# Changing a nanobody step by step against a DUF6968 domain protein

The target is a DUF6968 domain-containing protein from a Chromatiales bacterium.

Target sequence: MDVPIAKSEIIYCSTDGEELATVIQVGQLRQQDEQRWACDVEIPGVERKRTIHGDDSLHALILAMGFLADRLEYLVTTGASVLSPDTREPAPISKIVPRL

The binder is a nanobody, numbered sequentially along the chain shown; starting sequence: QVQLQESGGGLVQAGGSLRLSCAASGNIDPLDGMGWYRQAPGKEREFVAGINWKGITYYADSVKGRFTISRDNAKNTVYLQMNSLKPEDTAVYYCAVGPASGSWGGYNIDYWGQGTQVTVSS

Co-folded model of the target and the binder:
């Protein structure tokens, strides 16, 4: 991802007990064509760069945030953990990526 | 990397039923939804039904109560049971796979099938 517009550092703990210090990244809003806007999201080592589209830049951003929340929820419900890098304590997904 | 193959289309009398299947080859992301779109001659492709990674189903108003979407995750297959078919349901039906982050407007579809024809005679 080039220059993200937002980021949050996390520690990802896989179900195998491996830890990965990584970052949740949100990319710049861009117009793809007259009908669509795009927002990239990525979590290096956890979620490959995904392009989320919407009707305008705000819509694309909201949908991209929803995708991130879904990804983190899926990971935690399947046995992974997301920790705050400062405290190494579990971080609630709603404090990292609240649903709108 | 994902290929979608639809089947189950055909010609049916009004009031009849058809069941469409779409098998995905390759690895589908666990968060990807699966769904169905349709396109009648001279019209834009429109959403029909979708099922997200949590199993929550979505339907276009025109098919609610008549169509049922289901998914077999072990087979990476999505099904569309179409009951009480009307001539207005005549279209090419496309299987679709992509991120299901609350939008089924076609913008967030990574993979499309080749389409299967459904024709409903009056």
């Amino acid at each position: 991802m080039d220059v993200p517009i937002a980021k949050s550092e996390i520690i990802y703990c896989s179900t195998d007990g491996e830890e990965l210090a990584t970052v949740i990244q949100v990319g710049q809003l861009r117009q793809q064509d007259e009908q669509r806007w795009a927002c990239d999201v990525e979590i290096p080592g956890v979620e490959r760069k995904r392009t989320i589209h919407g009707d305008d830049s705000l819509h694309a951003l909201i949908l991209a945030m929803g995708f991130l929340a879904d990804r983190l929820e899926y990971l935690v419900t399947t046995g992974a953990s997301v920790l705050s890098p400062d405290t190494r304590e579990p971080a609630p997904i709603s404090k990292i990526v609240p649903r709108l | 990397q994902v290929q979608l193959q639809e089947s189950g289309g055909g010609l049916v009398q009004a009031g009849g039923s058809l069941r469409l299947s779409c098998a995905a080859s390759g690895n589908i992301d666990p968060l990807d939804g699966m769904g169905w779109y349709r396109q009648a001659p001279g019209k834009e492709r429109e959403f029909v039904a979708g099922i997200n990674w949590k199993g929550i189903t979505y339907y276009a108003d025109s098919v609610k109560g008549r169509f049922t979407i289901s998914r077999d995750n072990a087979k990476n297959t999505v099904y569309l049971q179409m009951n009480s078919l009307k001539p207005e349901d005549t279209a090419v039906y496309y299987c679709a796979v992509g991120p299901a982050s609350g939008s089924w407007g076609g913008y967030n579809i990574d993979y499309w099938g080749q389409g299967t024809q459904v024709t409903v005679s009056s």

Every structure here is a computed model, and every effect was judged by comparing how a structure prediction model rated the interfaces; nothing was measured.

Step 1. The first parent was the starting design, and two replacements were made in CDR3, the third binding loop: G to S at position 105 and D to E at position 110. G105 had no steady contact with the target, while D110 formed a salt bridge with the target's R50. In the G105S and D110E variant, the binder's predicted hold on the target was stronger, so it became the parent. E110 bridged both R48 and R50 of the target, although binder Y107 lost its hydrogen bond to D55. The likely reason is that the longer acid could serve two positive partners; S105 still touched nothing steadily.

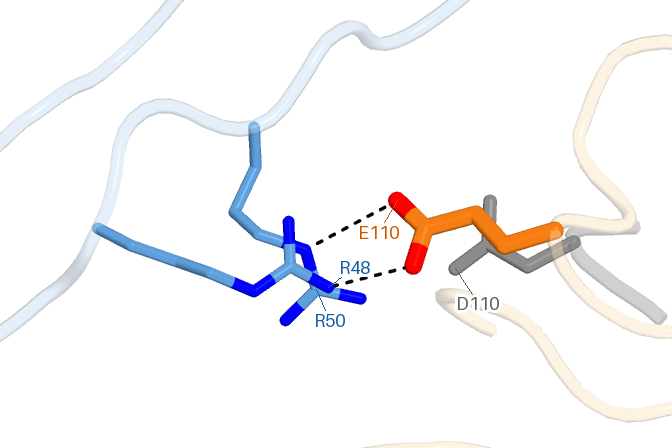
Binder D110E with target residues R48 and R50; the old side chain is gray, the new one orange and the target's residues blue. Here and below, any dashes link polar atoms that lie close in one sampled model; the text follows the consensus of the predictions, so the two can differ.

Step 2. Three replacements followed: D to N at position 29 and D to T at position 32, both in CDR1, and Y to W at position 107 in CDR3. D29 had salt bridges with the target's R50 and R71, though it also sat near the like-charged E47. D32 bridged R50, and Y107 lay against R36 and H53. Our model suggested that the three together strongly hindered recognition of the target, and the parent stayed. W107 kept its predecessor's contacts, but N29 only hydrogen-bonded E47 and touched R50, and T32 reached nothing steadily. Losing two negative charges beside arginines probably mattered most.

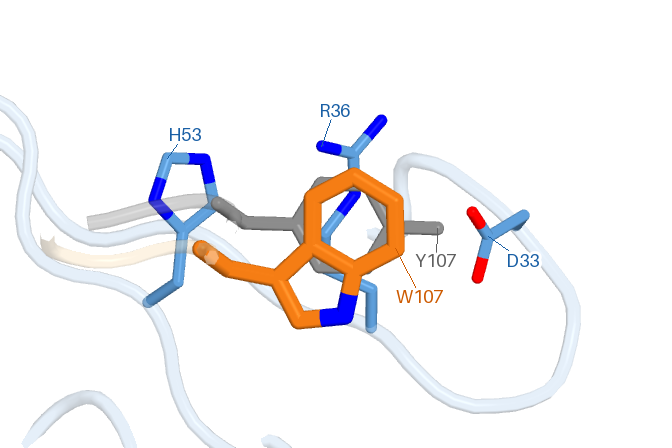
Binder Y107W with target residues D33, R36 and H53.

Step 3. The next replacements were D to M at position 29 and S to Y at position 101 in CDR3. D29 still bridged R50 and R71, and S101 rested on the target's F67. The double variant was set against the parent, and its predicted binding was found to be superior, so it became the new parent. Y101 spread over I52, G66, F67 and D70 and hydrogen-bonded D70, while M29 lay against E47, R48 and R50. The broad aromatic contact may have outweighed the lost charge pairs, which included one between binder K54 and target E73, but the two replacements were not separated.

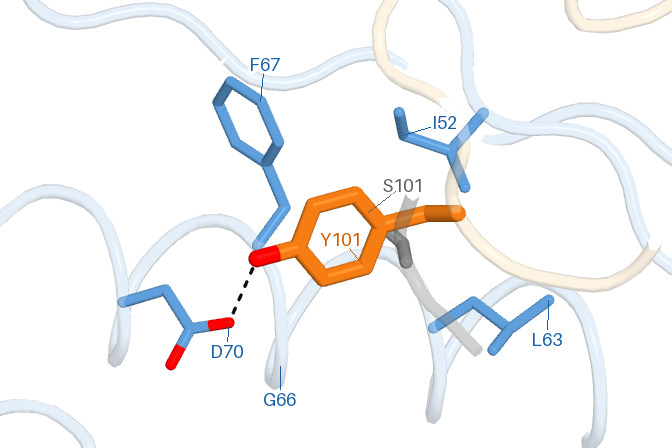
Binder S101Y with target residues I52, L63, G66, F67 and D70.

Step 4. Here Y became E at position 101 and Y became K at position 111, near the end of CDR3. Y101 had the wide contact just described, and Y111 only grazed the target's R48. The Y101E and Y111K pair was expected to weaken binding severely, and the parent was kept. E101 lost all the packing and sat near D70, an acid of the same charge, while K111 had no steady contact. Repulsion between the two acids, together with the lost aromatic surface, is a plausible cause.

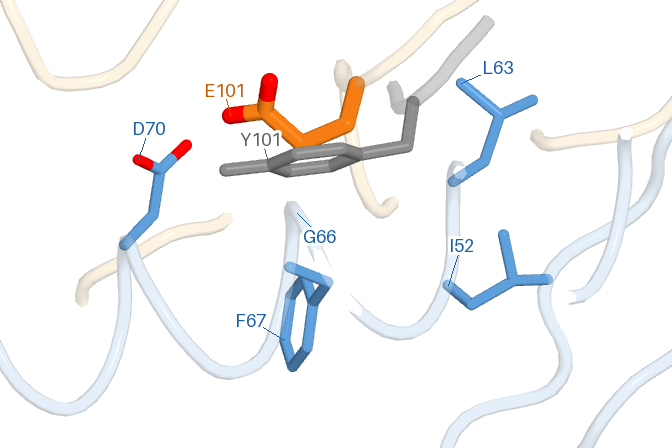
Binder Y101E with target residues I52, L63, G66, F67 and D70.

Step 5. Two CDR3 replacements were combined: P to L at position 99 and Y to S at position 101. P99 sat against the target's I52 and F67, and Y101 covered the neighboring patch from I52 to D70. The variant's predicted affinity probably sank far below that of the parent, which therefore stayed. L99 touched the same two residues as proline had, but S101 barely reached L63. K54 regained its salt bridge with E73, while M29 lost touch with E47 and R48. The smaller serine gave up much contact in this setting, which may explain part of the drop; the contacts do not show what leucine contributed.

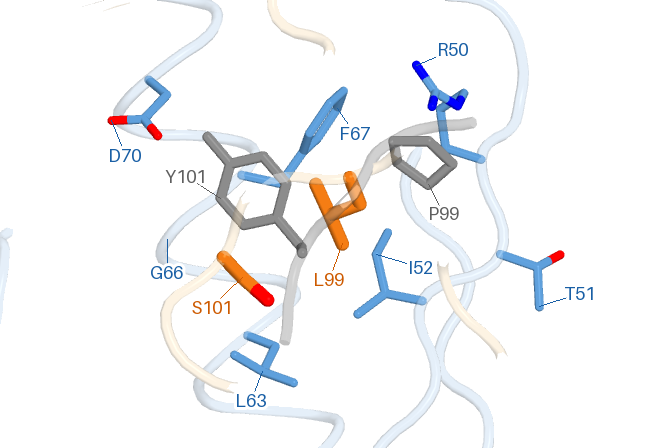
Binder P99L and Y101S with target residues R50, T51, I52, L63, G66, F67 and D70.

Step 6. Position 29 went from M to D, position 108 in CDR3 from N to S, and position 111 from Y to E. M29 lay along E47, R48 and R50; N108 hydrogen-bonded H53 through its side chain; Y111 grazed R48. The triple variant showed poorer predicted binding, and the parent remained. D29 restored the salt bridges with R50 and R71 but again came near E47, and S108 still hydrogen-bonded H53 and also reached the backbone of T51. E111 touched nothing steadily. The gains at 29 and 108 do not explain the decline; contacts lost elsewhere, including W53 with Y74 and the backbone hydrogen bond from Y107 to H53, may have.

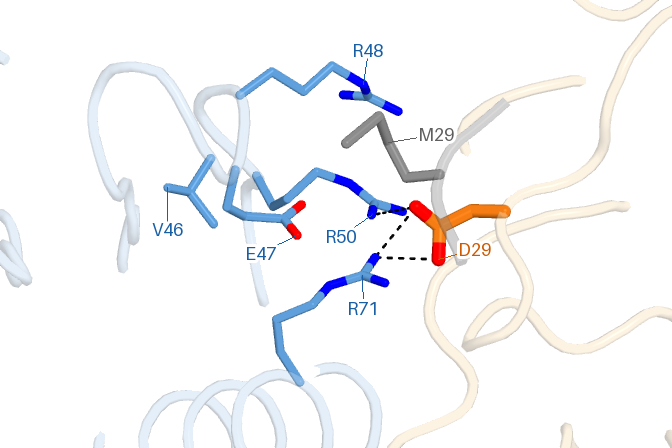
Binder M29D with target residues V46, E47, R48, R50 and R71.

Step 7. The replacements were M to F at position 29 and Y to E at position 107. M29 had the same three target neighbors as before, and Y107 lay against R36 and H53 while its backbone hydrogen-bonded H53. In this variant, the binder's predicted hold on the target was far weaker, so the parent was unchanged. The model could not place the complex with confidence, so the new contacts cannot be read and no cause can be assigned to either replacement.

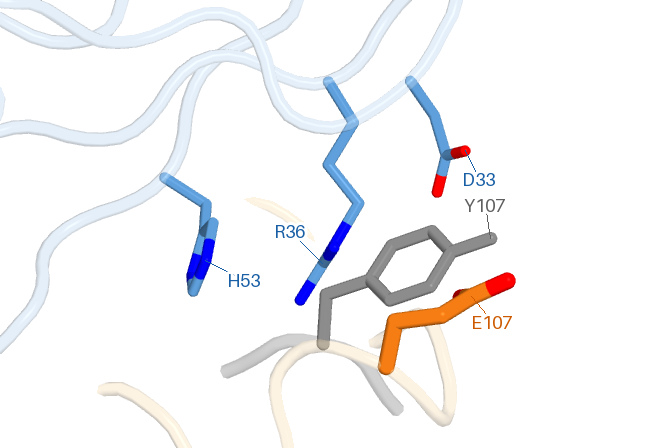
Binder Y107E with target residues D33, R36 and H53.

Step 8. Three positions changed: M to D at 29, L to I at 31 in CDR1, and Y to S at 101. M29 touched E47, R48 and R50; L31 nestled among F67, D70, R71 and Y74; Y101 covered I52, G66, F67 and D70. Our model suggested that this combination enhanced recognition of the target, and it became the parent. D29 bridged R50 and R71, this time without crowding E47. I31 kept every contact of leucine, and the side chain of S101 hydrogen-bonded both D70 and the backbone of F67. K54 also regained its bridge to E73. Restored charge pairing is the likeliest common thread, though no single replacement can be credited.

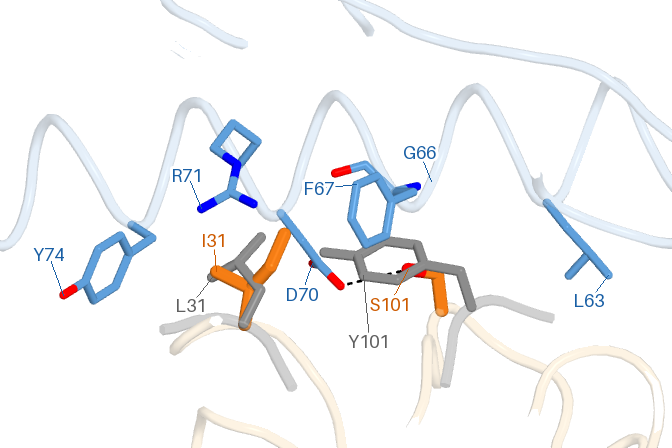
Binder L31I and Y101S with target residues L63, G66, F67, D70, R71 and Y74, the old binder laid onto the new pose.

Step 9. D became Y at position 29, P became L at position 99, and Y became P at position 107. D29 held R50 and R71, P99 sat on I52 and F67, and Y107 touched R36 and H53 with a backbone hydrogen bond to H53. Set against the parent, the variant was predicted to bind far less well, and it was dropped. Y29 made several new contacts, with E47, F67 and R71, and L99 kept those of proline, but P107 lost the backbone bond. The neutral tyrosine could not replace the charge pairing at 29, which may have contributed.

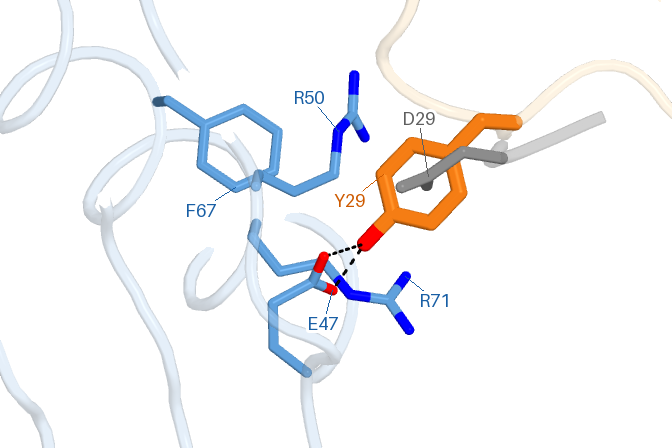
Binder D29Y with target residues E47, R50, F67 and R71.

Step 10. P was changed to N at position 30 in CDR1, and S to D at position 103 in CDR3. P30 lay on the target's Y74, and S103 on L63. The P30N and S103D pair was expected to weaken binding greatly, so the parent was retained. N30 kept its place on Y74 and even added a hydrogen bond, while D103 still touched L63. The contacts barely account for so large a drop; one possibility is that a charged acid was poorly suited to lying against a greasy leucine.

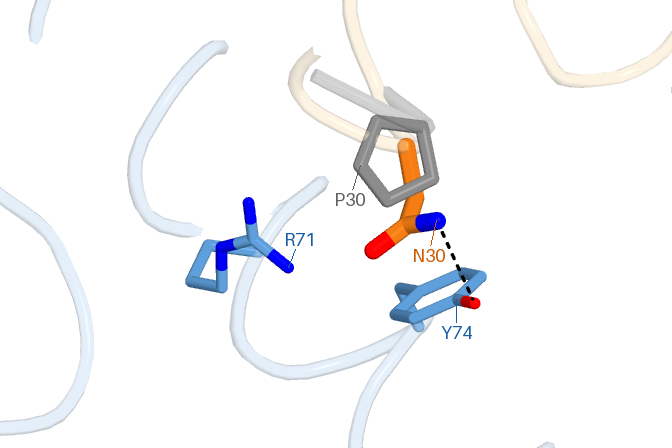
Binder P30N with target residues R71 and Y74.

Step 11. The replacements were I to L at position 31, P to A at position 99, and G to V at position 102 in CDR3. I31 sat among F67, D70, R71 and Y74, P99 on I52 and F67, and G102 only brushed L63. The variant's predicted affinity probably fell below that of the parent, which stayed in place. L31 made the same contacts as isoleucine, and V102 gained L63 and F67, but A99 lost I52. The smaller side chain at 99 may have left that contact thin, despite the gain at 102.

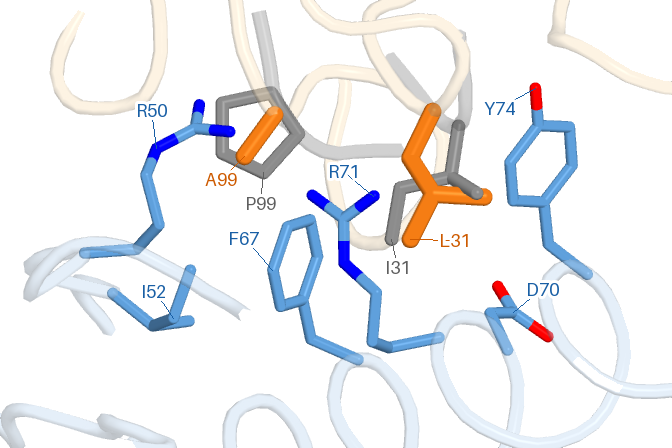
Binder I31L and P99A with target residues R50, I52, F67, D70, R71 and Y74.

Step 12. S became H at position 101 and E became M at position 110. S101 hydrogen-bonded D70 and the backbone of F67, and E110 bridged R48 and R50. This variant showed poorer predicted binding, and the parent was kept. H101 still hydrogen-bonded D70 but lost its bond to F67, while M110 hardly met the two arginines. An uncharged side chain cannot form salt bridges, so the change at 110 is a reasonable suspect, though the histidine came with it.

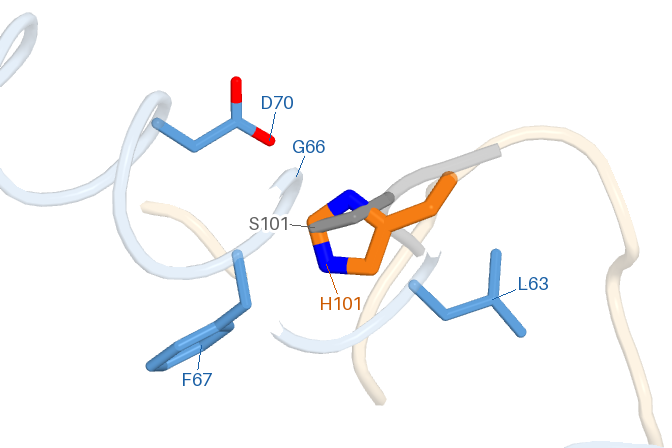
Binder S101H with target residues L63, G66, F67 and D70.

Step 13. S was replaced by N at position 103 and Y by G at position 107. S103 rested on L63, and Y107 touched R36 and H53 as well as using its backbone to bond H53. In this variant, the binder's predicted hold on the target was essentially unchanged, and the parent was not replaced. N103 stayed on L63, and G107 kept only the backbone hydrogen bond. The tyrosine ring may therefore have added little, unless asparagine made up for its loss.

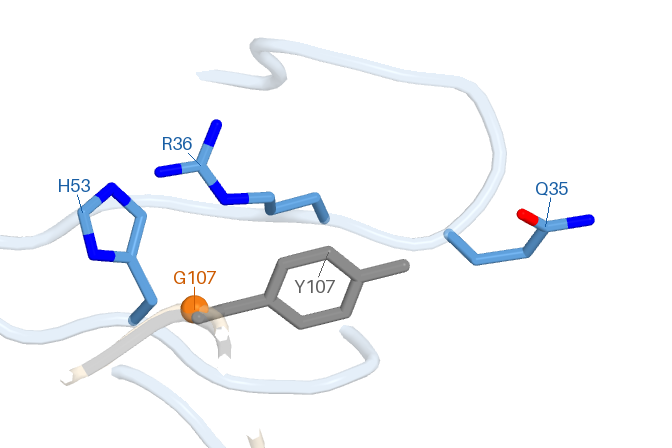
Binder Y107G with target residues Q35, R36 and H53.

Step 14. Three CDR3 replacements were joined: S to Y at position 101, G to L at position 102, and N to Y at position 108. S101 had its hydrogen bonds to F67 and D70, G102 brushed L63, and the side chain of N108 bonded the backbone of H53. Our model suggested that together they hindered recognition of the target, so the parent stood. Y101 now lay on I52 and L63, without F67 or D70; L102 found no steady contact; and Y108 touched H53 without the hydrogen bond. Bulky side chains that gave up polar contacts are a likely cause.

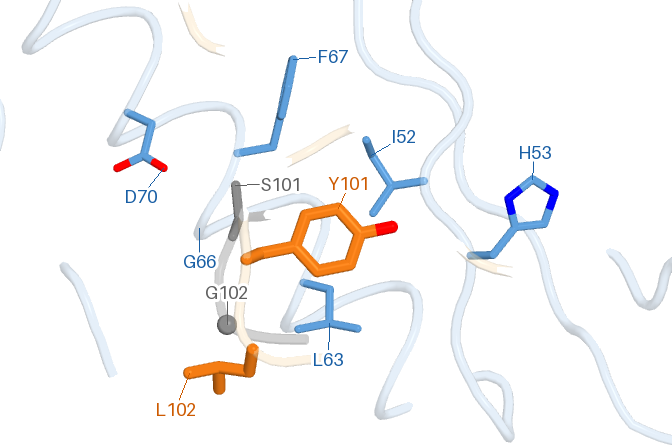
Binder S101Y and G102L with target residues I52, H53, L63, G66, F67 and D70.

Step 15. W became E at position 53 in CDR2, the second binding loop, and S became Y at position 101. W53 lay across the target's D70, E73 and Y74, and S101 bonded F67 and D70. Compared with the parent, the variant was predicted to be far inferior, and it was not carried forward. The model gave no placement it trusted, so there are no new contacts to interpret. Still, a negative glutamate would be an unpromising neighbor for D70 and E73, both acids.

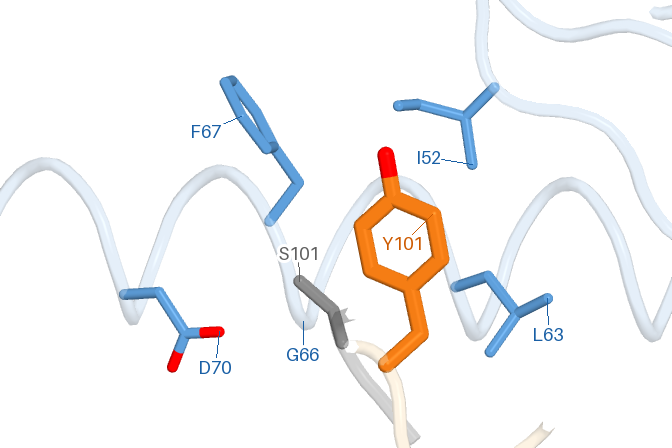
Binder S101Y with target residues I52, L63, G66, F67 and D70.

Step 16. The replacements were I to F at position 31, S to A at position 101, and S to N at position 103. I31 sat among F67, D70, R71 and Y74, S101 bonded F67 and D70, and S103 touched L63. The trio was expected to weaken binding, and the parent again remained. F31 kept all four neighbors and N103 added H59, but A101 had no steady contact. Alanine cannot make serine's side-chain hydrogen bonds, which may be why the variant fell behind.

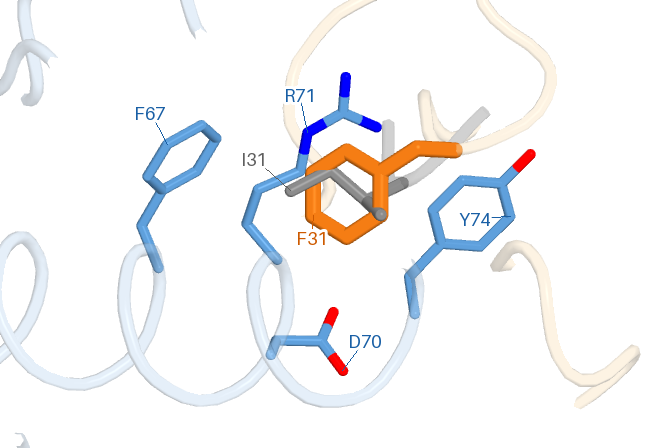
Binder I31F with target residues F67, D70, R71 and Y74.

The overall best design was the one made in step 8, predicted to bind far better than the starting design. It differs from the start by L to I at position 31, G to S at position 105 and D to E at position 110.

Final sequence: QVQLQESGGGLVQAGGSLRLSCAASGNIDPIDGMGWYRQAPGKEREFVAGINWKGITYYADSVKGRFTISRDNAKNTVYLQMNSLKPEDTAVYYCAVGPASGSWSGYNIEYWGQGTQVTVSS

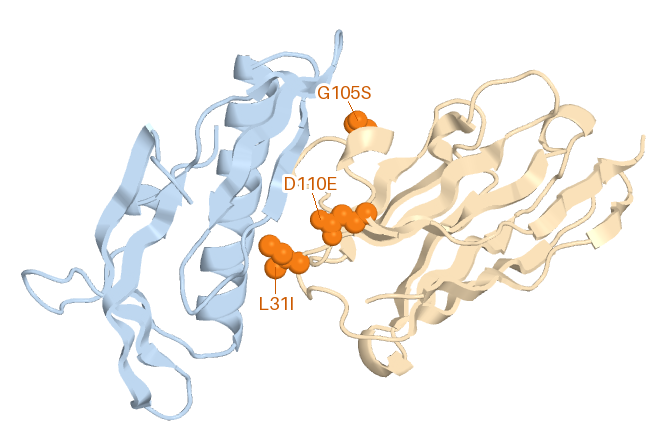
The whole final complex, with the target pale blue, the binder pale orange and the side chains that differ from the start shown as orange spheres.

What this target wants, as far as the predictions go, is acids facing its arginines. They favor D at 29 and 32 and E at 110, near R48, R50 and R71, although M at 29 was once part of an improved pair. Around F67 and Y74, position 31 suits a greasy side chain; L and I made the same contacts, and F appeared only in a weaker trio. P fits at 30 and 99: every variant that replaced either one fell, always alongside other changes. W at 53 and K at 54 sit beside E73, where K supplies a matching charge, though K was never varied.

Position 101 favors a small polar S that can bond F67 and D70. Y helped there only in company with M at 29, and E, H and A all came with losses. Position 103 tolerates S, and perhaps N, against L63. At 107 the backbone bond to H53 seems to matter more than the ring, since G held level while W, E and P came with large drops. N at 108 also serves H53. The predictions advise against acids near D70 and E73, and against giving up the negative charges that face the arginines.